Side chains at the interface of a minibinder and a DUF1850 protein

The surface this binder covers is made of beta strands and their adjoining loops, with hydrophobic side chains set among charged and polar ones. It belongs to a DUF1850 domain-containing protein from Oceanospirillales, and the binder is a 94-residue miniprotein of strands and helices.

Target sequence: MLRNLLLLVCLSAPQVAANDYWLVINPDASALQKRIALHEGDGWCLHWQHSVAGFTVKDCFRIDAGRLLLESSHQPDFAAGLGHIEGRGVQVSDGRGGYWIRDINSPLPHNSMRLRVGSKEVNHRLVFDDLNKISLSEPFANQGIELYLQPRTEN

Starting binder sequence: DEIITVPFEDIRGNIIEVSMTKSQLKKIAKDWLKRFGGGDDESQPGYENLNDEQKKKFKSLLKEFRELVKNKAADEEILLIMAKIEDLMDQYMR

Predicted structure:
């Protein structure tokens, strides 16, 4: 019985064991969808330009045990609307009148987040650990999107 | 409305899958011809950030895009070239 189960796991386990994921960019109003192949432990940041001050703002995420975690945030104020940042993590001055909230490590409900994508000047973009970048504002300016994790299977 | 799906390997070796409907692809490709159709590729925002090899690649990709659309190439070819252009711009021009 256990040997037969291990055989079944070997047939599907590299894909279904949840070491592989899609990060899905799913817009509300566009037919354009993108999915990025990622692995357990991979991370990325959402970068954008503050509409008034012009400096770069960042929220950084990680895949941890199959969960989409908000890991850290650079917050001059309540910018991203990702929930429960207040009262979590360690606030650290950025030395320029802003601050980081580090070590948040909060799982996002349903492994998903919603974002109202800013204009091309705001330039919402994903920046991955390997420095690969994907613009959100270029294709989806002024639209709502959902970002979510999905297990990646071989089929 | 048929969904067109292409996998591609980005400049850094990552696997990305891009999907859209056939009608949206036609609309977006038409908009892209307006944006990129004039032979003034050098006026695109962020062009000045490219090195010489990247400038050649960018112009080559835009030329290929125009020819694929003009010649009514398969939807997958058009979507693929658009994904390659967007990747180059995202990496180096934005």
């Amino acid at each position: 019985m256990l040997r037969n189960l291990l055989l079944l796991v070997c047939l599907s386990a590299p894909q279904v064991a949840a070491n592989d994921y899609w990060l899905v960019i799913n817009p509300d109003a566009s037919a354009l969808q993108k999915r990025i192949a990622l692995h357990e432990g991979d991370g990325w940041c959402l970068h954008w330009q503050h509409s008034v001050a012009g400096f770069t703002v960042k929220d950084c995420f990680r895949i941890d045990a199959g969960r989409l975690l908000l890991e850290s945030s650079h917050q001059p104020d309540f910018a991203a609307g990702l929930g429960h940042i207040e009262g979590r993590g360690v606030q650290v001055s950025d030395g320029r009148g802003g601050y980081w909230i580090r070590d948040i490590n909060s799982p996002l409900p349903h492994n998903s987040m919603r974002l109202r994508v800013g204009s091309k000047e705001v330039n919402h973009r994903l920046v991955f650990d390997d420095l690969n970048k994907i613009s959100l504002s270029e294709p989806f300016a002024n639209q709502g999107i959902e970002l979510y994790l999905q297990p990646r299977t071989e089929n | 409305d048929e969904i067109i799906t292409v996998p591609f390997e980005d400049i850094r070796g990552n696997i990305i899958e891009v999907s859209m409907t056939k009608s949206q692809l036609k609309k977006i490709a038409k908009d892209w011809l307006k944006r990129f159709g004039g032979g003034d590729d050098e006026s695109q925002p962020g062009y000045e950030n490219l090195n010489d090899e990247q400038k050649k690649k960018f112009k080559s990709l835009l030329k290929e895009f125009r020819e694929l659309v003009k010649n009514k190439a398969a939807d997958e070819e058009i979507l693929l070239i658009m994904a390659k252009i967007e990747d180059l711009m995202d990496q180096y021009m934005r």

All structures, and all verdicts on whether binding rises, falls or holds, are computed rather than measured. Each mutant carries one mutation in the binder and is compared with the reference, the best design so far, which at first is the starting sequence.

Problem 1. Binder E17, in the second strand, lies against target W22 and R35, and joins that arginine through both a salt bridge and a backbone hydrogen bond. Briefly, what does E17N do to predicted binding?

Solution. It impairs it severely, and the mutant is dropped. No reliable bound arrangement emerges, so its contacts are unknown. Asparagine is shorter than glutamate and uncharged, so losing the salt bridge is a likely cause.

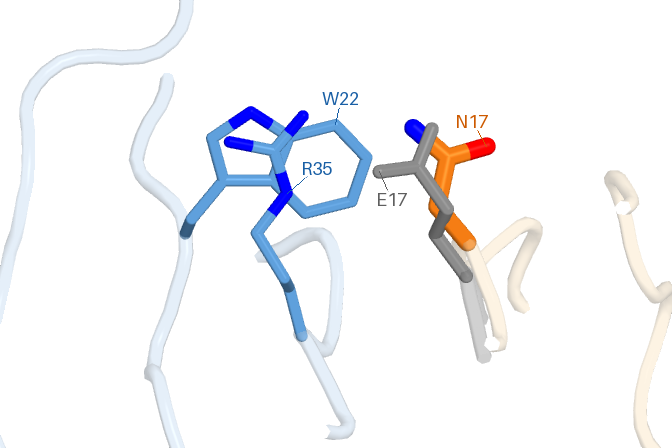
E17N overlaid on the reference pose near target W22 and R35, with the old side chain gray, the new one orange and target residues blue. In every panel, a dashed line is a polar contact in that particular model; the description keeps to bonds found in a majority of the models.

Problem 2. Binder R94, the last residue of the chain, forms a salt bridge with target E138, while its backbone hydrogen-bonds to target K133. If R94D were made, would predicted binding suffer?

Solution. Yes, badly, so R94 stays. The mutant cannot be placed on the target with any certainty. Aspartate would bring a negative charge toward target E138, presumably turning an attraction into a repulsion.

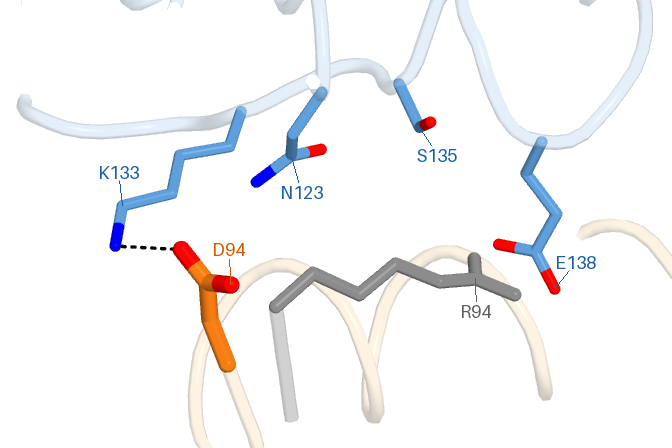
R94D with target N123, K133, S135 and E138.

Problem 3. Binder R12, in the loop between the first two strands, rests on target D130, L131 and N132 and hydrogen-bonds to the D130 backbone. What is the call on R12N: keep, cut or indifferent?

Solution. Cut, because computed binding is far worse and the docking becomes uncertain. One possibility is that small, polar asparagine cannot replace the hydrocarbon stem that arginine lays against the target.

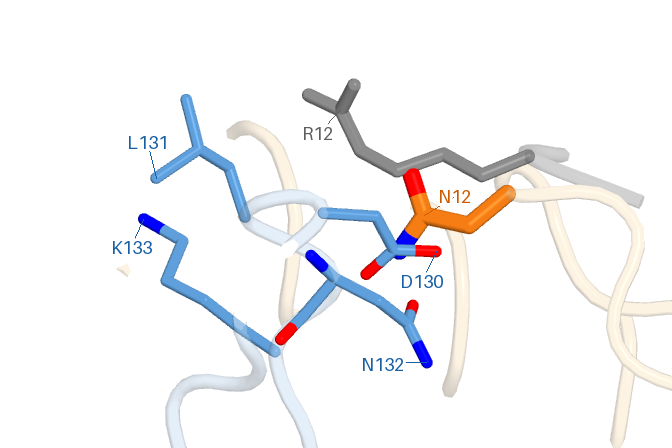
R12N overlaid on the reference pose beside target D130, L131, N132 and K133.

Problem 4. R12Q puts a longer amide in place of the same binder arginine, which touches target D130, L131 and N132. Would this mutant be expected to hold the target more firmly?

Solution. No, much less firmly, and the reference stands. Again there is no dependable model of the complex. The extra methylene does not rescue the amide, which suggests that a neutral polar tip suits this spot poorly at either length.

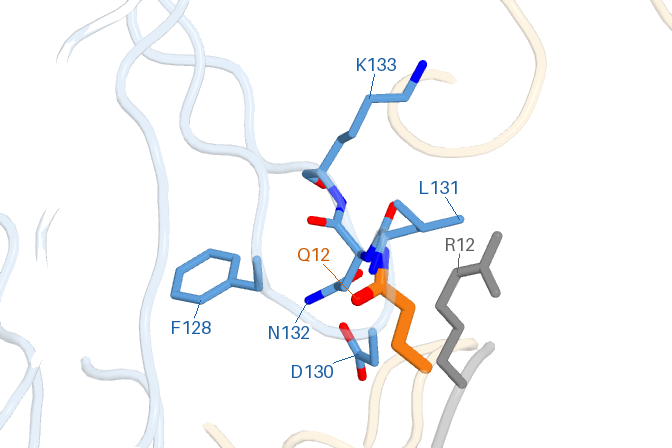
R12Q on the reference pose, with target F128, D130, L131 and N132.

Problem 5. Binder D90, in the third helix, sits against target I134 and S135 and hydrogen-bonds to the S135 backbone. In short, how does D90R affect modelled binding?

Solution. It weakens it greatly, leaving no trustworthy pose, and D90 is retained. Aspartate can accept a hydrogen bond from a backbone NH. Arginine's side chain is a donor and much larger, so it probably forfeits that bond and crowds the target strand.

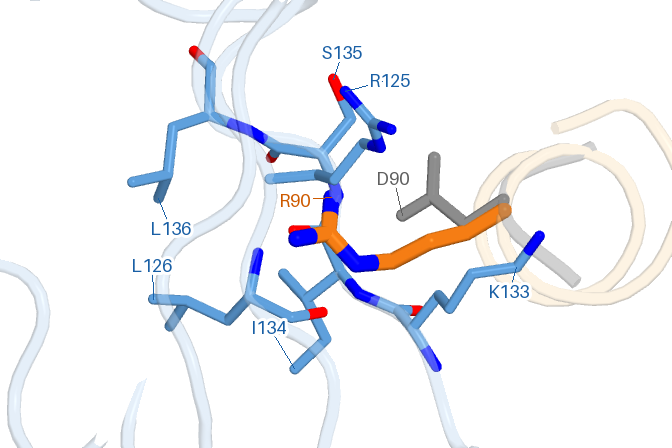
D90R on the reference pose, with target R125, K133, I134 and S135.

Problem 6. Binder M20, in the second strand, touches L32 in a target loop. Would M20I cost the design any predicted binding?

Solution. No, predicted binding improves, and this mutant becomes the reference. I20 keeps the contact with target L32 and adds one with target A31. Isoleucine is hydrophobic like methionine, but less flexible and well suited to strands, so it may steady the binder strand while covering more of the loop.

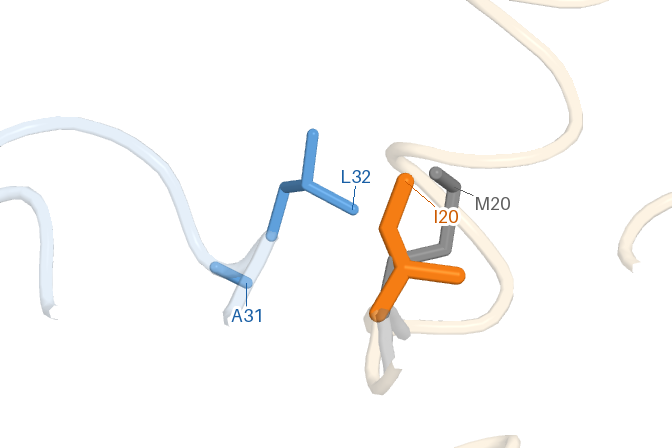
M20I with target A31 and L32.

Problem 7. In the current reference, binder Q91 of the third helix leans on target N132. Is Q91F one to keep, one to cut or a matter of indifference?

Solution. Cut it, since modelled binding falls steeply and the binder finds no convincing placement. A rigid, nonpolar ring is probably a poor partner for the target's asparagine, and it may be too wide for the space glutamine occupies.

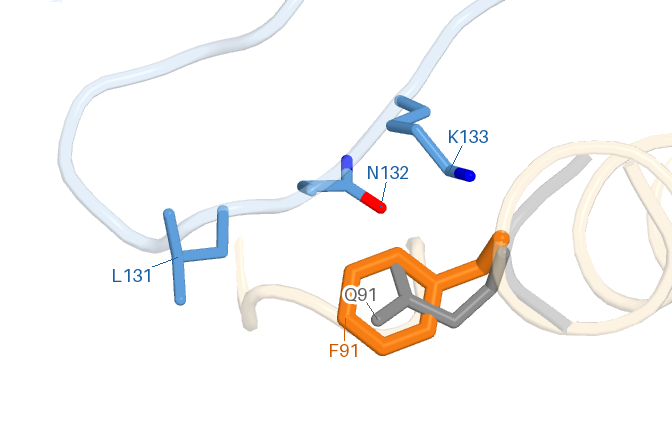
Q91F overlaid on the reference pose near target L131, N132 and K133.

Problem 8. Binder S19, in the second strand, pairs backbone to backbone with target Q33. With S19Y, would the predicted grip on the target be firmer?

Solution. No, it would be far looser, and serine stays. The complex is too uncertain to read contacts from. Tyrosine could in principle make the same backbone bond, so the likelier trouble is fitting a large ring where the chains run close together.

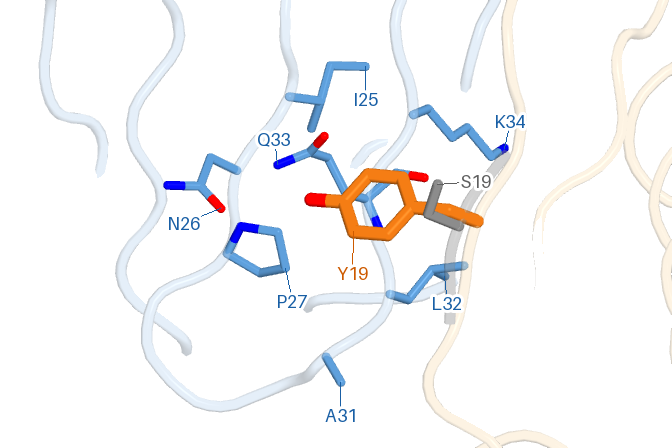
S19Y on the reference pose, among target residues including P27, L32, Q33 and K34.

Problem 9. Binder I20 covers target A31 and L32 from the second strand. Briefly, what is the computed effect of I20K on binding?

Solution. It does great harm, and isoleucine remains. No well-defined complex is predicted. Both target partners are nonpolar, so lysine would probably have to shed water from its charged tip with little in return, a cost that neither methionine nor isoleucine pays.

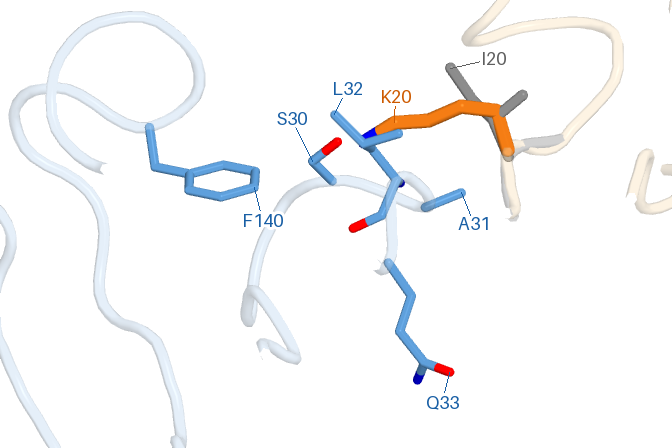
I20K on the reference pose, with target A31, L32, Q33 and F140.

Problem 10. Binder N14, in the second strand, hydrogen-bonds to target D130. If N14K were made, would binding be expected to suffer?

Solution. No, it is expected to improve, and N14K joins M20I in the reference. K14 forms a salt bridge with target D130 and lies against target I36, F128 and N132. These contacts may help, but the gain could also come from removing asparagine, which is generally a poor strand former. This comparison cannot separate the two explanations.

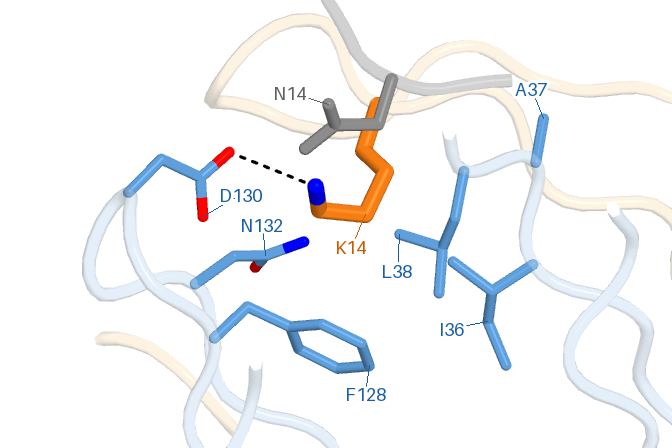
N14K with target I36, L38, F128, D130 and N132.

Problem 11. Binder E86, in the third helix, makes a salt bridge with target K34 in this reference. Keep, cut or indifferent: which fits E86L?

Solution. Cut, as predicted binding drops sharply and the binder's position is left in doubt. Leucine is comfortable in helices but cannot pair with a lysine's charge, so the missing salt bridge is the most plausible cause.

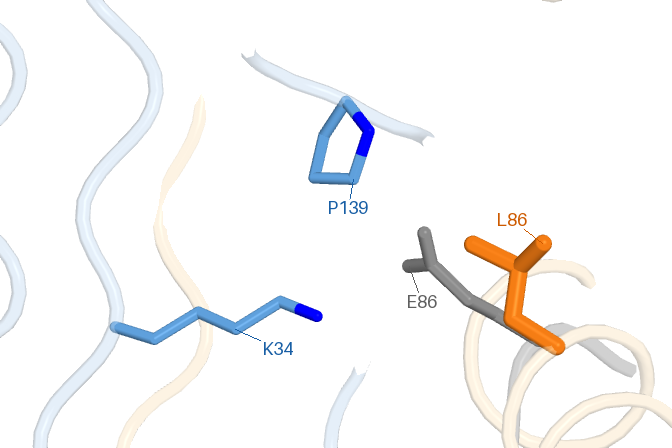
E86L overlaid on the reference pose beside target K34 and P139.

Problem 12. Binder Q91 now touches target N132 and K133, with hydrogen bonds to the former and to the backbone of the latter. Would Q91Y give a firmer hold in the model?

Solution. No, the modelled hold is much weaker, with no credible docking, and Q91 is kept. Tyrosine fails as phenylalanine does, despite its hydroxyl. The site seems to need the shape and hydrogen-bonding geometry of a slender amide, which neither ring offers.

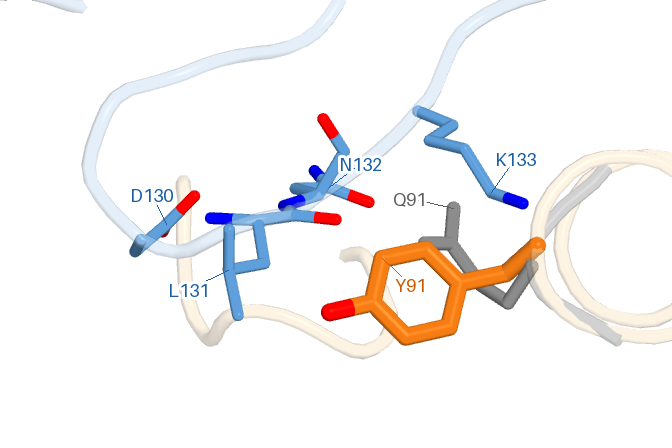
Q91Y on the reference pose, with target D130, L131, N132 and K133.

Problem 13. Binder E17 still contacts target W22 and holds its salt bridge and backbone bond with target R35. What does E17Y do to computed binding?

Solution. It lowers it drastically, and the mutant is set aside without a reliable structure. Tyrosine can stack with tryptophan or arginine, but any such benefit appears insufficient here. Both replacements at this position remove the negative charge, which points to the salt bridge as the important feature.

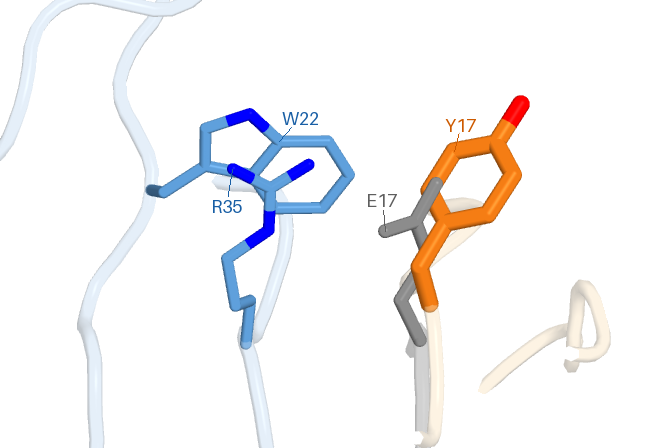
E17Y overlaid on the reference pose next to target W22 and R35.

Problem 14. Binder D10, in the first strand, hydrogen-bonds to target N132. Would modelled binding suffer under D10S?

Solution. No, it improves, and D10S is carried forward with M20I and N14K. S10 preserves the bond to target N132, while binder K14 gains packing against target L38 and D130. Serine may help by supplying the bond without a negative charge near the target's aspartate, perhaps also letting the lysine settle closer.

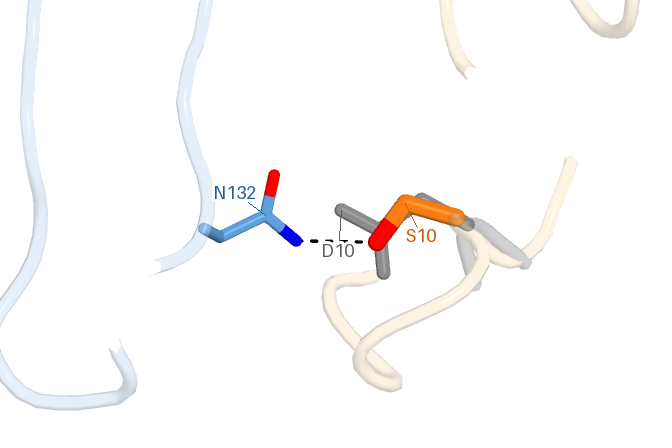
D10S with target N132.

Problem 15. Binder Q44 sits in a loop and has no lasting contact with the target. What is the verdict on Q44L: keep, cut or indifferent?

Solution. Indifferent, because predicted binding is about level, and the reference is unchanged. Leucine does not engage the target either, which is probably why exchanging a polar side chain for a greasy one matters so little here.

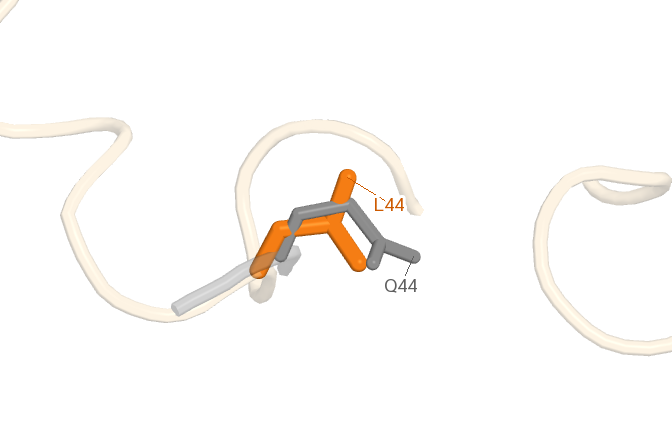
Q44L, with no target residue near enough to be drawn.

Problem 16. Binder I15, in the second strand, rests against target A37 and shares a backbone hydrogen bond with it. Would a binder carrying I15K be predicted to hold on more firmly?

Solution. No, about as firmly as before, so I15 stays. K15 keeps the backbone bond but loses the packing, and binder Q91 loses its hydrogen bond to target N132. Position 15 appears to contribute mainly through its main chain.

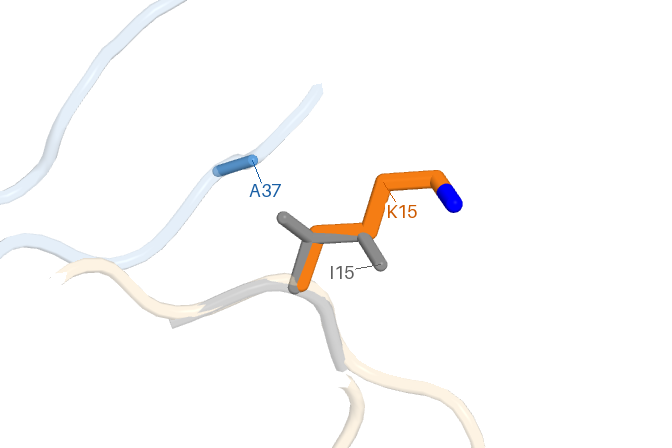
I15K with target A37.

Problem 17. Binder R12 now reaches from its loop to target L131 and N132, hydrogen-bonding to the L131 backbone. Briefly, how does R12L change predicted binding?

Solution. Hardly at all, and the reference keeps arginine. L12 touches only target N132. Binder K14 loses contact with target L38, and binder Q91 loses its bond to target N132. That leucine is tolerated where the amides are not suggests that nonpolar packing matters more than charge here, although the amides are judged against an earlier reference that may be less forgiving.

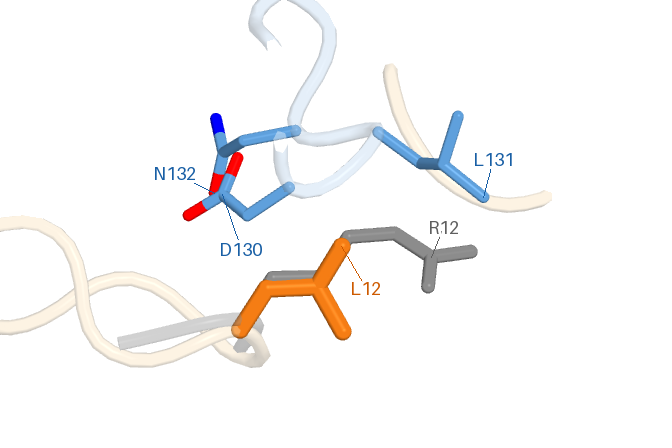
R12L with target D130, L131 and N132.

Problem 18. Binder K14 stretches across target I36, L38, F128, D130 and N132, with a salt bridge to that aspartate. If K14T were made, would computed binding suffer?

Solution. No, it would hold roughly steady, and K14 remains. T14 makes only a hydrogen bond to target D130. Binder S10 also loses its bond to target N132, and binder I16 its contact with target I36. The contacts do not explain why so much can go at so little cost. Threonine favors strands, so perhaps it and lysine both suit this backbone better than asparagine while still engaging target D130.

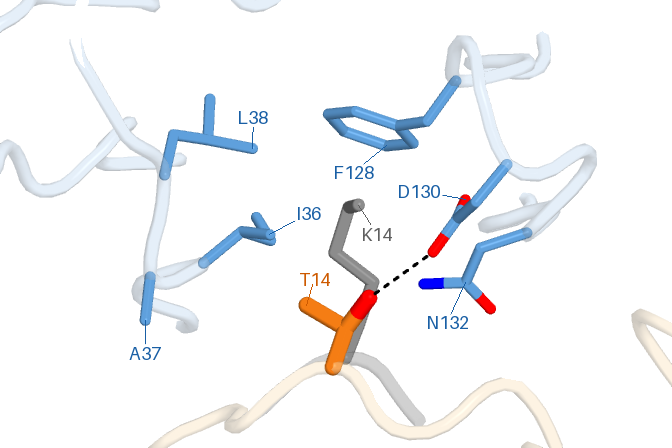
K14T with target I36, L38, F128, D130 and N132.

The best design of the series carries D10S, N14K and M20I. Its predicted binding is far better than that of the start, and its interface is modelled with confidence.

Final binder sequence: DEIITVPFESIRGKIIEVSITKSQLKKIAKDWLKRFGGGDDESQPGYENLNDEQKKKFKSLLKEFRELVKNKAADEEILLIMAKIEDLMDQYMR

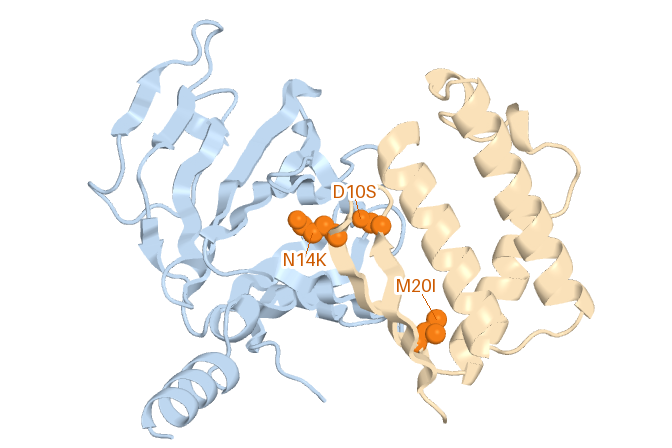
The whole final complex, with the target pale blue, the binder pale orange and side chains that differ from the start as orange spheres.

The predictions favor a binder whose second strand pairs with the target's backbone, joining binder positions 15, 17 and 19 to target A37, R35 and Q33. Along that strand they prefer glutamate at 17 for target R35, a small residue at 19, and a branched hydrophobic residue at 20 for target A31 and L32. Binder position 14 does well with lysine or threonine facing target D130, position 10 with a small neutral partner for target N132, and position 12 with arginine or leucine.

At the binder's C-terminal end, the favored side chains are polar and matched to their partners: E86 for target K34, D90 for the backbone of target S135, Q91 for target N132 and K133, and R94 for target E138. Binder positions 15 and 44 tolerate the replacements tried. The predictions argue against removing or reversing the binder's charges at 17, 86, 90 and 94, and against aromatic rings at 19 or 91, amides at 12 and lysine at 20.